Substitutions in a minibinder against a DNA-directed RNA polymerase subunit

The target was a DNA-directed RNA polymerase subunit from saccharomyceta, possibly a single domain of it.

Target sequence: MIVFRPFVGEILVGWVSSCTEEGINVKMEFFDDIHIPKSLLFEECSFVPREQAWLWKTEESELYIDTNEKIRFRVEQEIFSNQPPKRPGVEEEEQVHNQVPPYSIIGSCQTDGMGLVSWWE

Starting binder sequence: SNRRALRRRIRRVYRLIREARKSGELASPAFQAEIHAILDRLAFIYGESANFRYHAKNIRRILRHAQ

Backbone model:
Amino acid sequence: MIVFRPFVGEILVGWVSSCTEEGINVKMEFFDDIHIPKSLLFEECSFVPREQAWLWKTEESELYIDTNEKIRFRVEQEIFSNQPPKRPGVEEEEQVHNQVPPYSIIGSCQTDGMGLVSWWE
Amino acid sequence: SNRRALRRRIRRVYRLIREARKSGELASPAFQAEIHAILDRLAFIYGESANFRYHAKNIRRILRHAQ
């Protein structure tokens, strides 16, 4: 059995699963609860609602971060959450709306070489 | 090398876009046609490159936003 628990500071590659005003959600083959908050994206990033993508303005170019792109990030933080015990008769509703994953990762793109893999290839 | 040549050509396209934004020409049909023509020529040479495909998609998105 493989247990996925990376080290803080580890460099990982996943795929952008969605972009929102709060940041970027990332999925990997074995783990999907990865979030890169807007505060840990590149400086001069802004969310573009029409495109549902983030835009990074550099001195040379304007680079969109979009869904299904391969993204390299650094593990910044692990989050462990408790959930209340499930009760008979209410599980189906709480299953959808109040689920917080017991383990999730906060990633960062603020170190050199982070961001879309295709930027660097 | 092939990577270095592609990088220079992509940088040139972004430079043209920066200059057009400053001059107010970014939305101009003539400018946009020029950029699309450049991308089409590059696709003939570099169409298999993931780096080119990303930047071509990215540049086309920039042009759409200018309209």
């Amino acid at each position: 059995m493989i247990v996925f628990r990376p080290f803080v500071g580890e460099i990982l590659v996943g795929w952008v699963s969605s972009c929102t005003e709060e940041g970027i959600n990332v999925k990997m083959e074995f783990f999907d609860d990865i979030h890169i908050p807007k505060s840990l994206l590149f400086e001069e990033c802004s969310f573009v609602p029409r495109e549902q993508a983030w835009l990074w303005k550099t001195e040379e170019s304007e680079l969109y971060i979009d869904t299904n792109e391969k993204i390299r990030f650094r593990v910044e933080q692990e989050i462990f959450s408790n959930q209340p015990p499930k009760r008979p008769g209410v599980e189906e509703e709480e299953q959808v709306h109040n689920q917080v994953p017991p383990y999730s990762i906060i990633g960062s793109c603020q170190t050199d070489g982070m961001g879309l893999v295709s930027w660097w290839e | 090398s092939n990577r270095r040549a592609l990088r220079r050509r992509i940088r040139r396209v972004y430079r043209l876009i920066r200059e057009a934004r400053k001059s107010g020409e970014l939305a101009s049909p003539a400018f946009q046609a020029e950029i699309h023509a450049i991308l089409d020529r590059l696709a003939f040479i570099y169409g298999e490159s993931a780096n080119f495909r990303y930047h071509a998609k990215n540049i086309r998105r920039i042009l759409r936003h200018a309209q």

All structures and binding effects described here were predicted by computation, and none was measured.

Round 1 tested R64Q, and the variant's predicted affinity was about the same as that of the starting sequence. Binder R64, on helix 3, had formed a salt bridge with target E51, whereas the neutral glutamine made no lasting contact. Binder R61 also stopped packing against target D66. The salt bridge from position 64 appeared dispensable, perhaps because binder R61 also paired with target E51. The starting sequence remained the parent sequence.

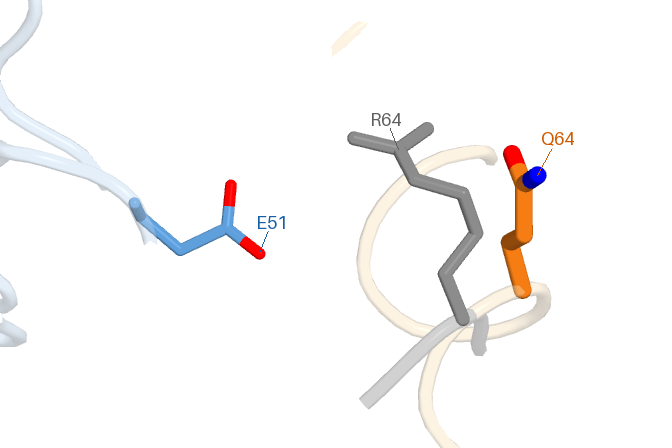
R64Q beside target E51, with the old side chain in gray, the new one in orange and the target in blue. Throughout, dashed lines are the polar contacts of just the one model drawn; the text follows the consensus of the predictions, so the two can differ.

Carrying R21F, the binder in round 2 was predicted to attach less firmly. Binder R21, on helix 1, had formed a salt bridge with target E62. Phenylalanine replaced that charge with a bulky hydrophobic ring, which may have been a poor neighbor for the carboxylate. The variant could not be placed reliably on the target, so its contacts were unknown, and it was dropped.

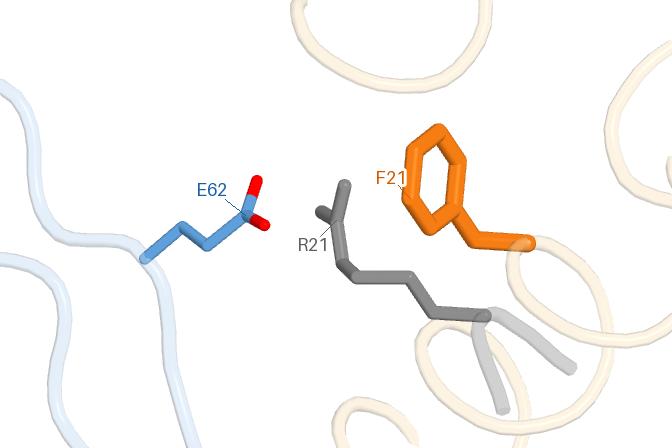
R21F with target E62.

In round 3, R21G made no real difference to predicted binding. Glycine also gave up the salt bridge with target E62 and made no regular contact of its own. Losing the charge pair was therefore unlikely to explain round 2, where the phenylalanine itself was the more probable cause. The parent sequence was kept.

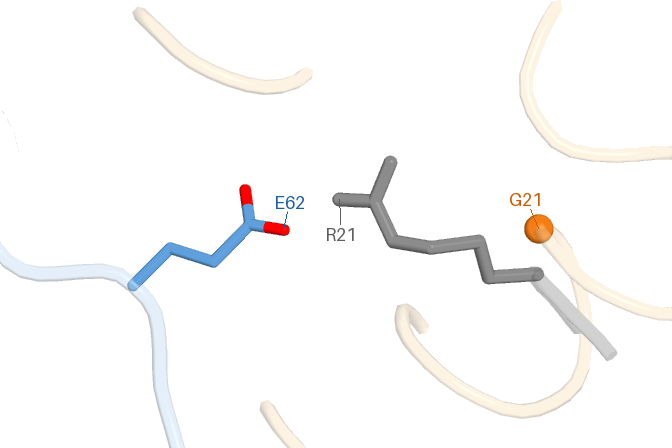
R21G with target E62.

For round 4, the model suggested that H65W left affinity about where it was. Binder H65, near the end of helix 3, had rested against target R50 and E51. Tryptophan kept that packing and added a hydrogen bond to target E51. The site evidently had room for a larger ring, but the extra bond brought no clear benefit, and the substitution was not retained.

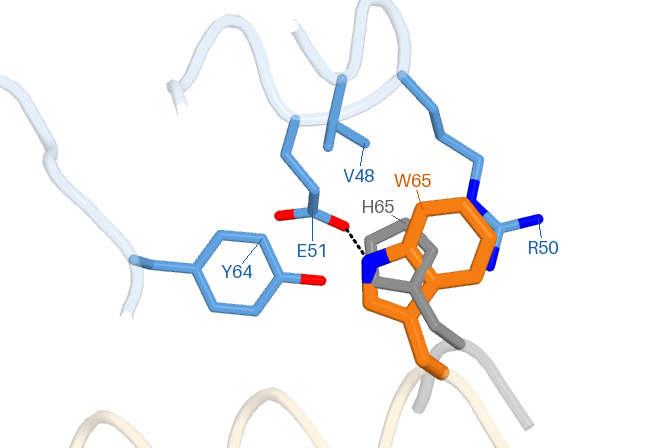
H65W among target V48, R50, E51 and Y64.

Round 5 combined R61I+R64P, and predicted affinity was far below that of the parent sequence. Binder R61 had lain against target E51, Y64 and D66 and formed salt bridges with both acidic residues, while binder R64 paired with target E51. The variant had neither positive charge, and no dependable binding mode was found for it. Isoleucine could not replace the salt bridges, and proline may have distorted helix 3, but the two effects could not be separated. The pair was discarded.

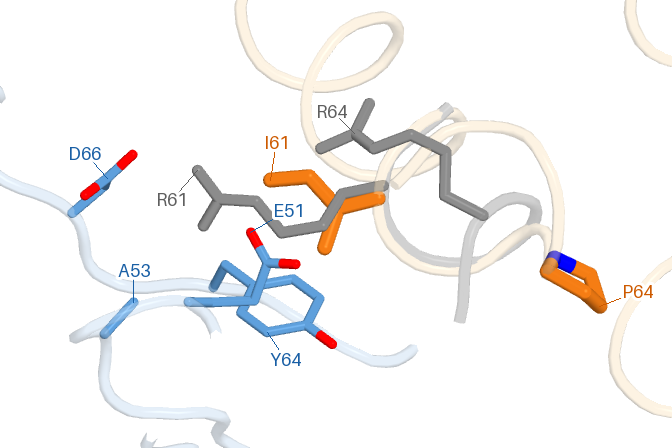
R61I+R64P laid onto the earlier design's pose, with target E51, A53, Y64 and D66.

With N51Q+Y54R in round 6, the binder was expected to hold the target much less firmly. Binder N51, on helix 3, had hydrogen-bonded to the backbone of target S118. Binder Y54, a turn further along, had packed against target L116, S118 and W119 and hydrogen-bonded to target W119 and the backbone of target Y64. Arginine seemed a poor substitute for an aromatic ring beside leucine and tryptophan, although the longer glutamine might also have contributed. The variant's position on the target was uncertain, and it was dropped.

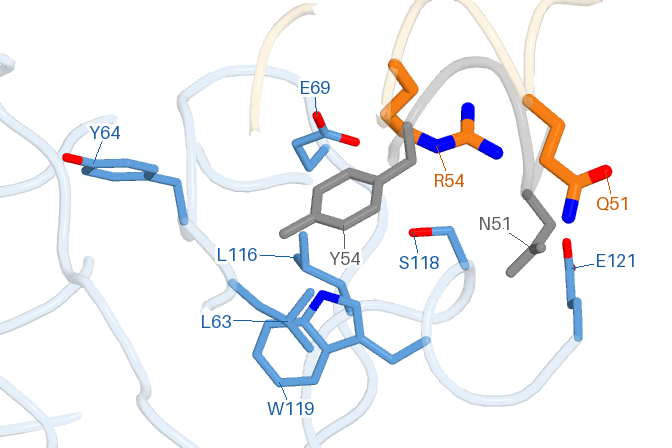
N51Q+Y54R with target Y64, L116, S118, W119 and E121.

In round 7, N51H+Y54E made predicted binding much worse, again without a trustworthy complex. The same contacts around target S118 and W119 were at stake. Glutamate lacked the broad ring of binder Y54 and would have brought a negative charge to a partly hydrophobic site near target E69. That was a plausible cause, but the histidine was not tested alone. Neither substitution was kept.

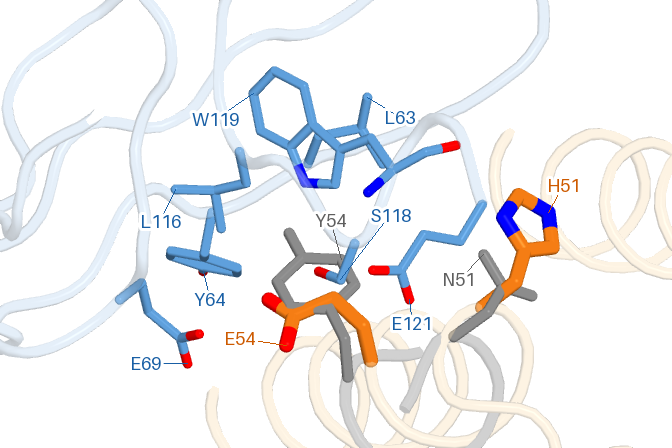
N51H+Y54E with target Y64, E69, L116, S118 and W119.

The model indicated that P29K+N58S, in round 8, left affinity far lower than before. Binder P29, on helix 2, had made no persistent contact with the target. Binder N58, on helix 3, had hydrogen-bonded to the backbone of target E62 and Y64, which lie in a strand. An asparagine amide can both donate and accept hydrogen bonds along an exposed strand edge, and serine was probably too short to do the same here. No reliable complex was obtained, and an effect of P29K on the fold could not be excluded. The pair was rejected.

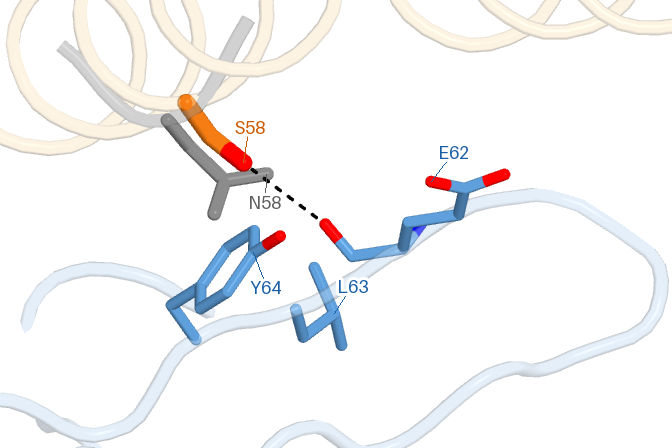
N58S with target E62, L63 and Y64.

Round 9 tested Y54S+R61Y, and the variant's computed affinity fell far short of that of the parent sequence. Serine removed the ring that had lain against target L116 and W119, and tyrosine removed the charge that had paired with target E51 and D66. Either loss could have accounted for the result. The model could not settle on a binding mode, and the parent sequence stood.

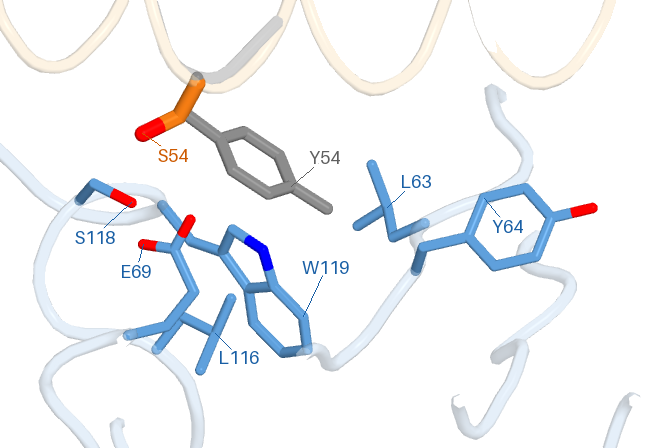
Y54S laid onto the earlier design's pose, with target Y64, L116, S118 and W119.

Carrying Y54R+R64F, the binder in round 10 was predicted to attach far more weakly, and its placement was again unreliable. The substitutions removed the tyrosine's packing and hydrogen bonds around target W119, along with the salt bridge from binder R64 to target E51. That bridge had been expendable in round 1, so suspicion fell mainly on position 54, although a phenylalanine at 64 could have carried its own penalty. The variant was set aside.

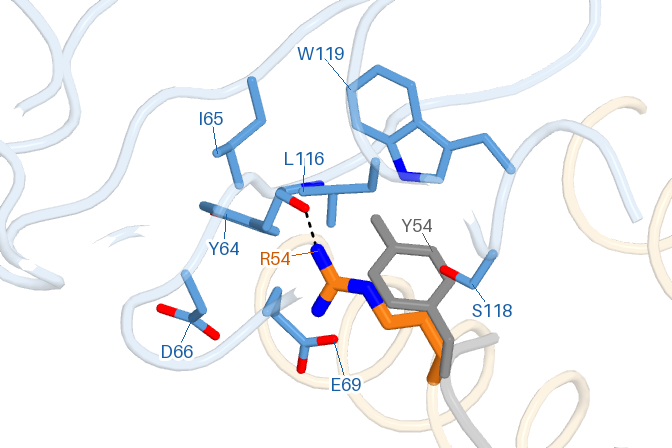
Y54R with target Y64, D66, E69, L116, S118 and W119.

In round 11, N51S improved predicted binding. The asparagine's hydrogen bond to the backbone of target S118 gave way to only glancing contact between the serine and target S118 and E121. Elsewhere, binder Y14 gained packing against target L63. The local contacts did not explain the improvement, though a smaller side chain may have let the binder settle more favorably. The N51S variant became the parent sequence.

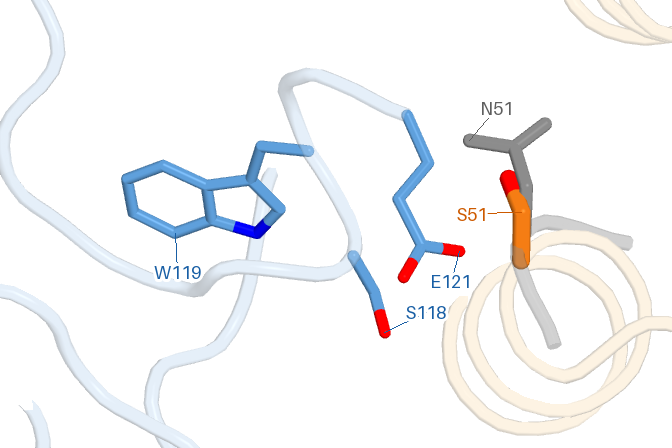
N51S with target S118, W119 and E121.

For round 12, the model suggested that Y14L lowered affinity relative to the new parent sequence. Binder Y14, on helix 1, had packed against target S61 and L63, while leucine reached only S61. Leucine was hydrophobic but apparently lacked the reach and flat face with which tyrosine covered this stretch of the target. Tyrosine was retained.

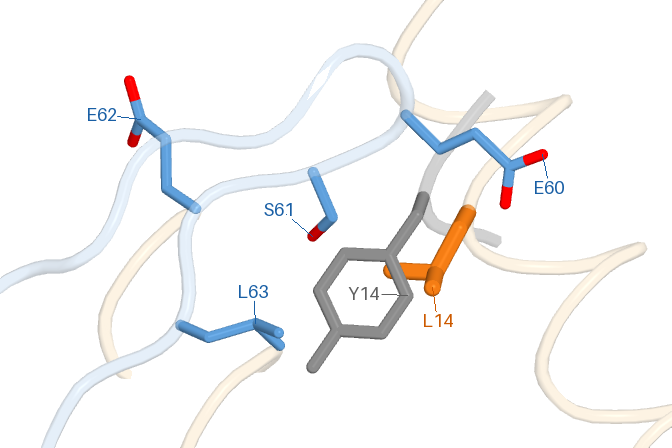
Y14L with target E60, S61, E62 and L63.

Round 13 tested N58D, and predicted affinity was far lower than that of the parent sequence. Binder N58 had hydrogen-bonded to the backbone of target E62 and Y64 and also packed against the latter. Aspartate has nearly the same shape, but it cannot donate a hydrogen bond to a backbone carbonyl, and it adds negative charge at an already acidic surface. No credible complex emerged. Together with round 8, this suggested that the site needed the amide itself, and asparagine stayed.

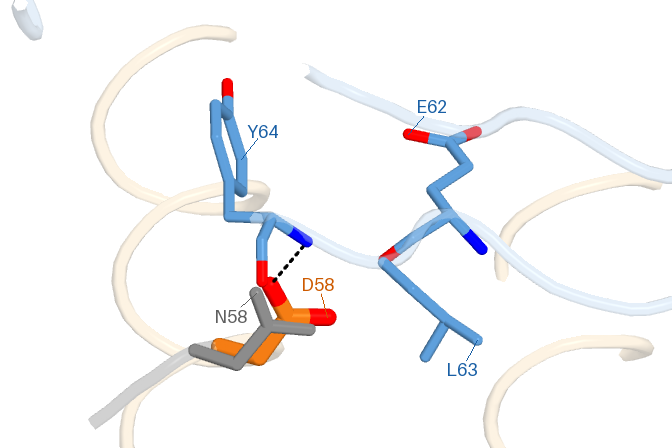
N58D with target E62, L63 and Y64.

With A50I+H65I in round 14, the binder was predicted to attach much more firmly. Binder A50 had only brushed target S118, whereas isoleucine packed against it. Binder H65 had rested on target E51 in this parent sequence, and isoleucine there contacted both target E51 and Y64. The branched hydrophobic side chains probably extended the buried surface at both ends of the binding face of helix 3. Neither was tested alone, so the gain belonged to the pair. Both joined N51S in the parent sequence.

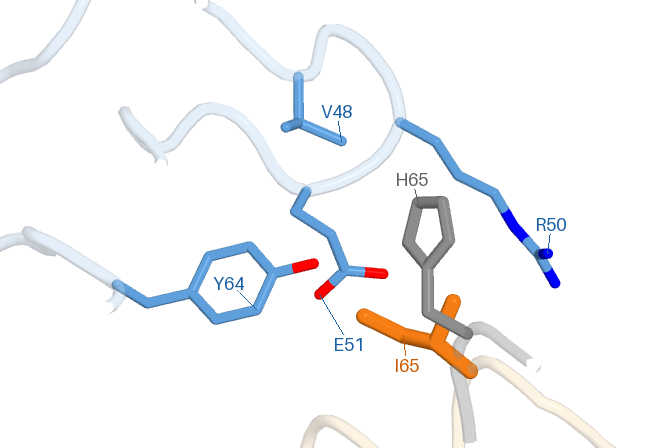
H65I among target V48, R50, E51 and Y64.

In round 15, R8E+V13I left predicted binding essentially unchanged. Both positions lay on helix 1 of the binder, and neither made a sustained target contact before or after substitution. Binder S51 lost its packing against target E121, with no evident cost. The pair was not carried forward.

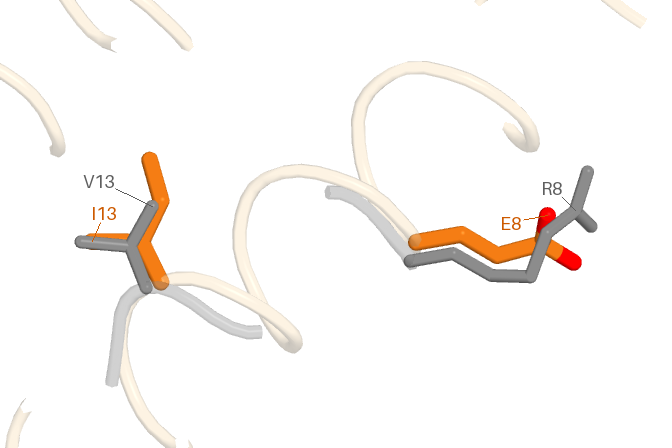
R8E+V13I, with no target residue close enough to be drawn.

The model indicated that R61Y, in round 16, left affinity far lower than before. Binder R61 had formed salt bridges with target E51 and D66, hydrogen-bonded to the backbone of target E51, and packed against target E51 and Y64. Tyrosine preserved the packing and made a hydrogen bond to target E51, but could form no salt bridge. Binder R64 also lost its bridge to target E51. New packing of binder Y14 on target E62, and of binder I62 on target Y64, did not compensate. The result pointed to a need for positive charge at position 61, consistent with rounds 5 and 9, and arginine was kept.

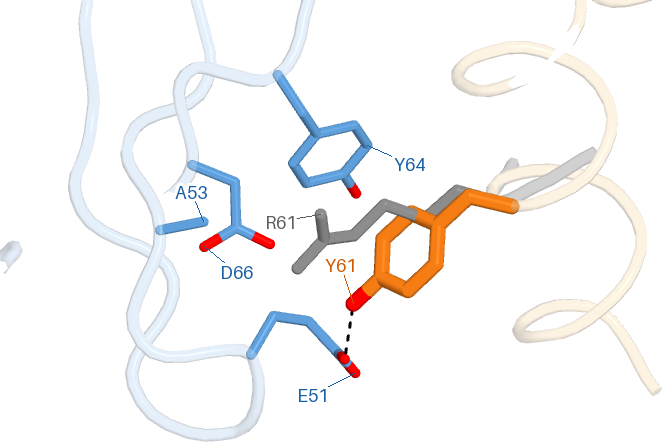
R61Y with target E51, A53, Y64 and D66.

Round 17 tested V13I alone, and computed affinity was about equal to that of the parent sequence. Neither valine nor the slightly larger isoleucine had steady contact with the target, so the added methylene had no target surface to cover. The parent sequence was unchanged.

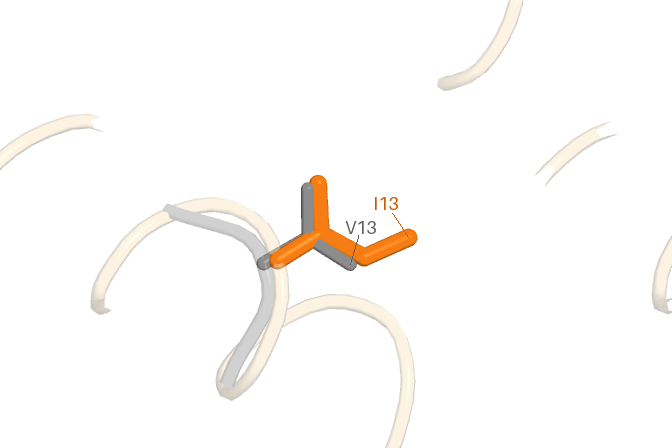
V13I, with no target residue near enough to be shown.

Carrying Y14I, the binder in round 18 was expected to attach much less firmly. Binder Y14 had packed against target S61, while isoleucine only grazed target E60 and S61. Binder R18 gained hydrogen bonds to the backbone of target T58 and S61, but these did not offset the loss. As with leucine, a shorter aliphatic side chain seemed unable to stand in for the ring, and branching close to the backbone may have made isoleucine the poorer fit. The substitution was rejected.

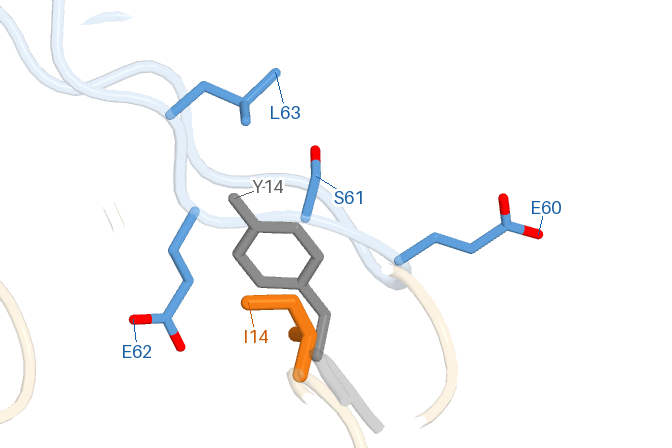
Y14I with target E60, S61, E62 and L63.

In round 19, R8E alone made no appreciable difference to predicted binding. Neither the arginine nor the glutamate engaged the target in a lasting way. Even a charge reversal was tolerated at this binder position, presumably because it lay away from the acidic target residues. It was not retained.

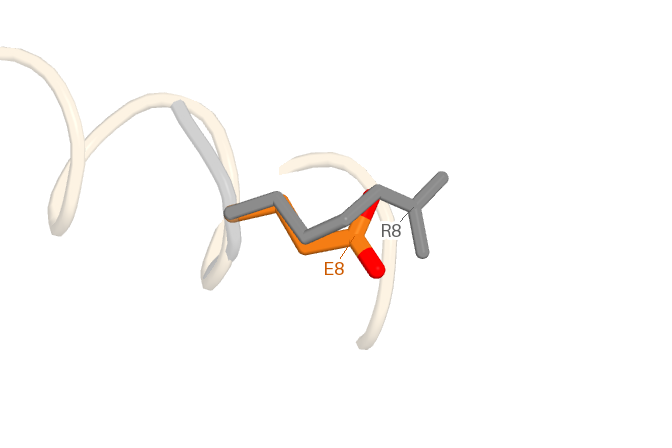
R8E, with no target residue within drawing distance.

The best design overall was the one from round 14, which carried A50I+N51S+H65I and was predicted to bind far better than the starting sequence.

Final binder sequence: SNRRALRRRIRRVYRLIREARKSGELASPAFQAEIHAILDRLAFIYGESISFRYHAKNIRRILRIAQ

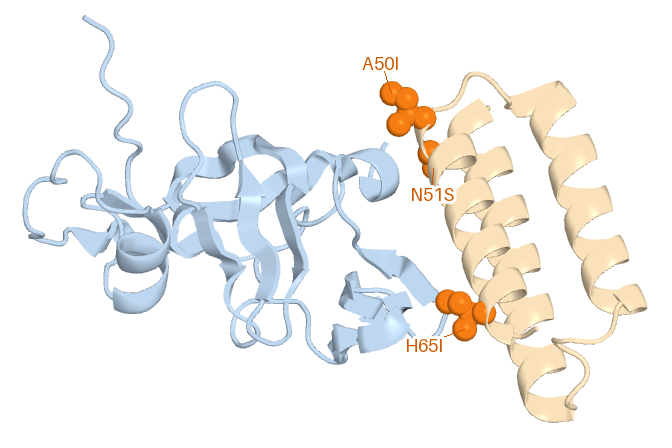
The whole final complex, with the target in pale blue, the binder in pale orange and the side chains that differ from the start as orange spheres.

The predictions favored a binder that met this acidic surface with helix 3, centered on binder Y54, N58 and R61. Position 58 called for a neutral amide to bond with the backbone of target E62 and Y64. Position 61 called for a long, positively charged side chain to bridge target E51 and D66. Tyrosine at 54 supplied both packing and hydrogen bonding around target L116, S118 and W119, and every variant lacking it did far worse in the predictions, although each also carried a second substitution. On helix 1, position 14 favored tyrosine against target S61.

Around that core, the predictions favored isoleucines at binder positions 50 and 65, taken together, against target S118 and against target E51 and Y64 respectively. They also favored a small serine at 51, which in the confidently modelled final complex hydrogen-bonded to target E121 and the backbone of target S118. Salt bridges from binder R11 to target E60 and from binder K57 to target E69 were present but never tested. Those from binder R21 and R64 could each be given up, and positions 8 and 13 tolerated the substitutions tried. The choices to avoid, according to the predictions, were aspartate at 58, loss of the charge at 61, leucine or isoleucine at 14, phenylalanine at 21 and, with less certainty, small or charged residues at 54.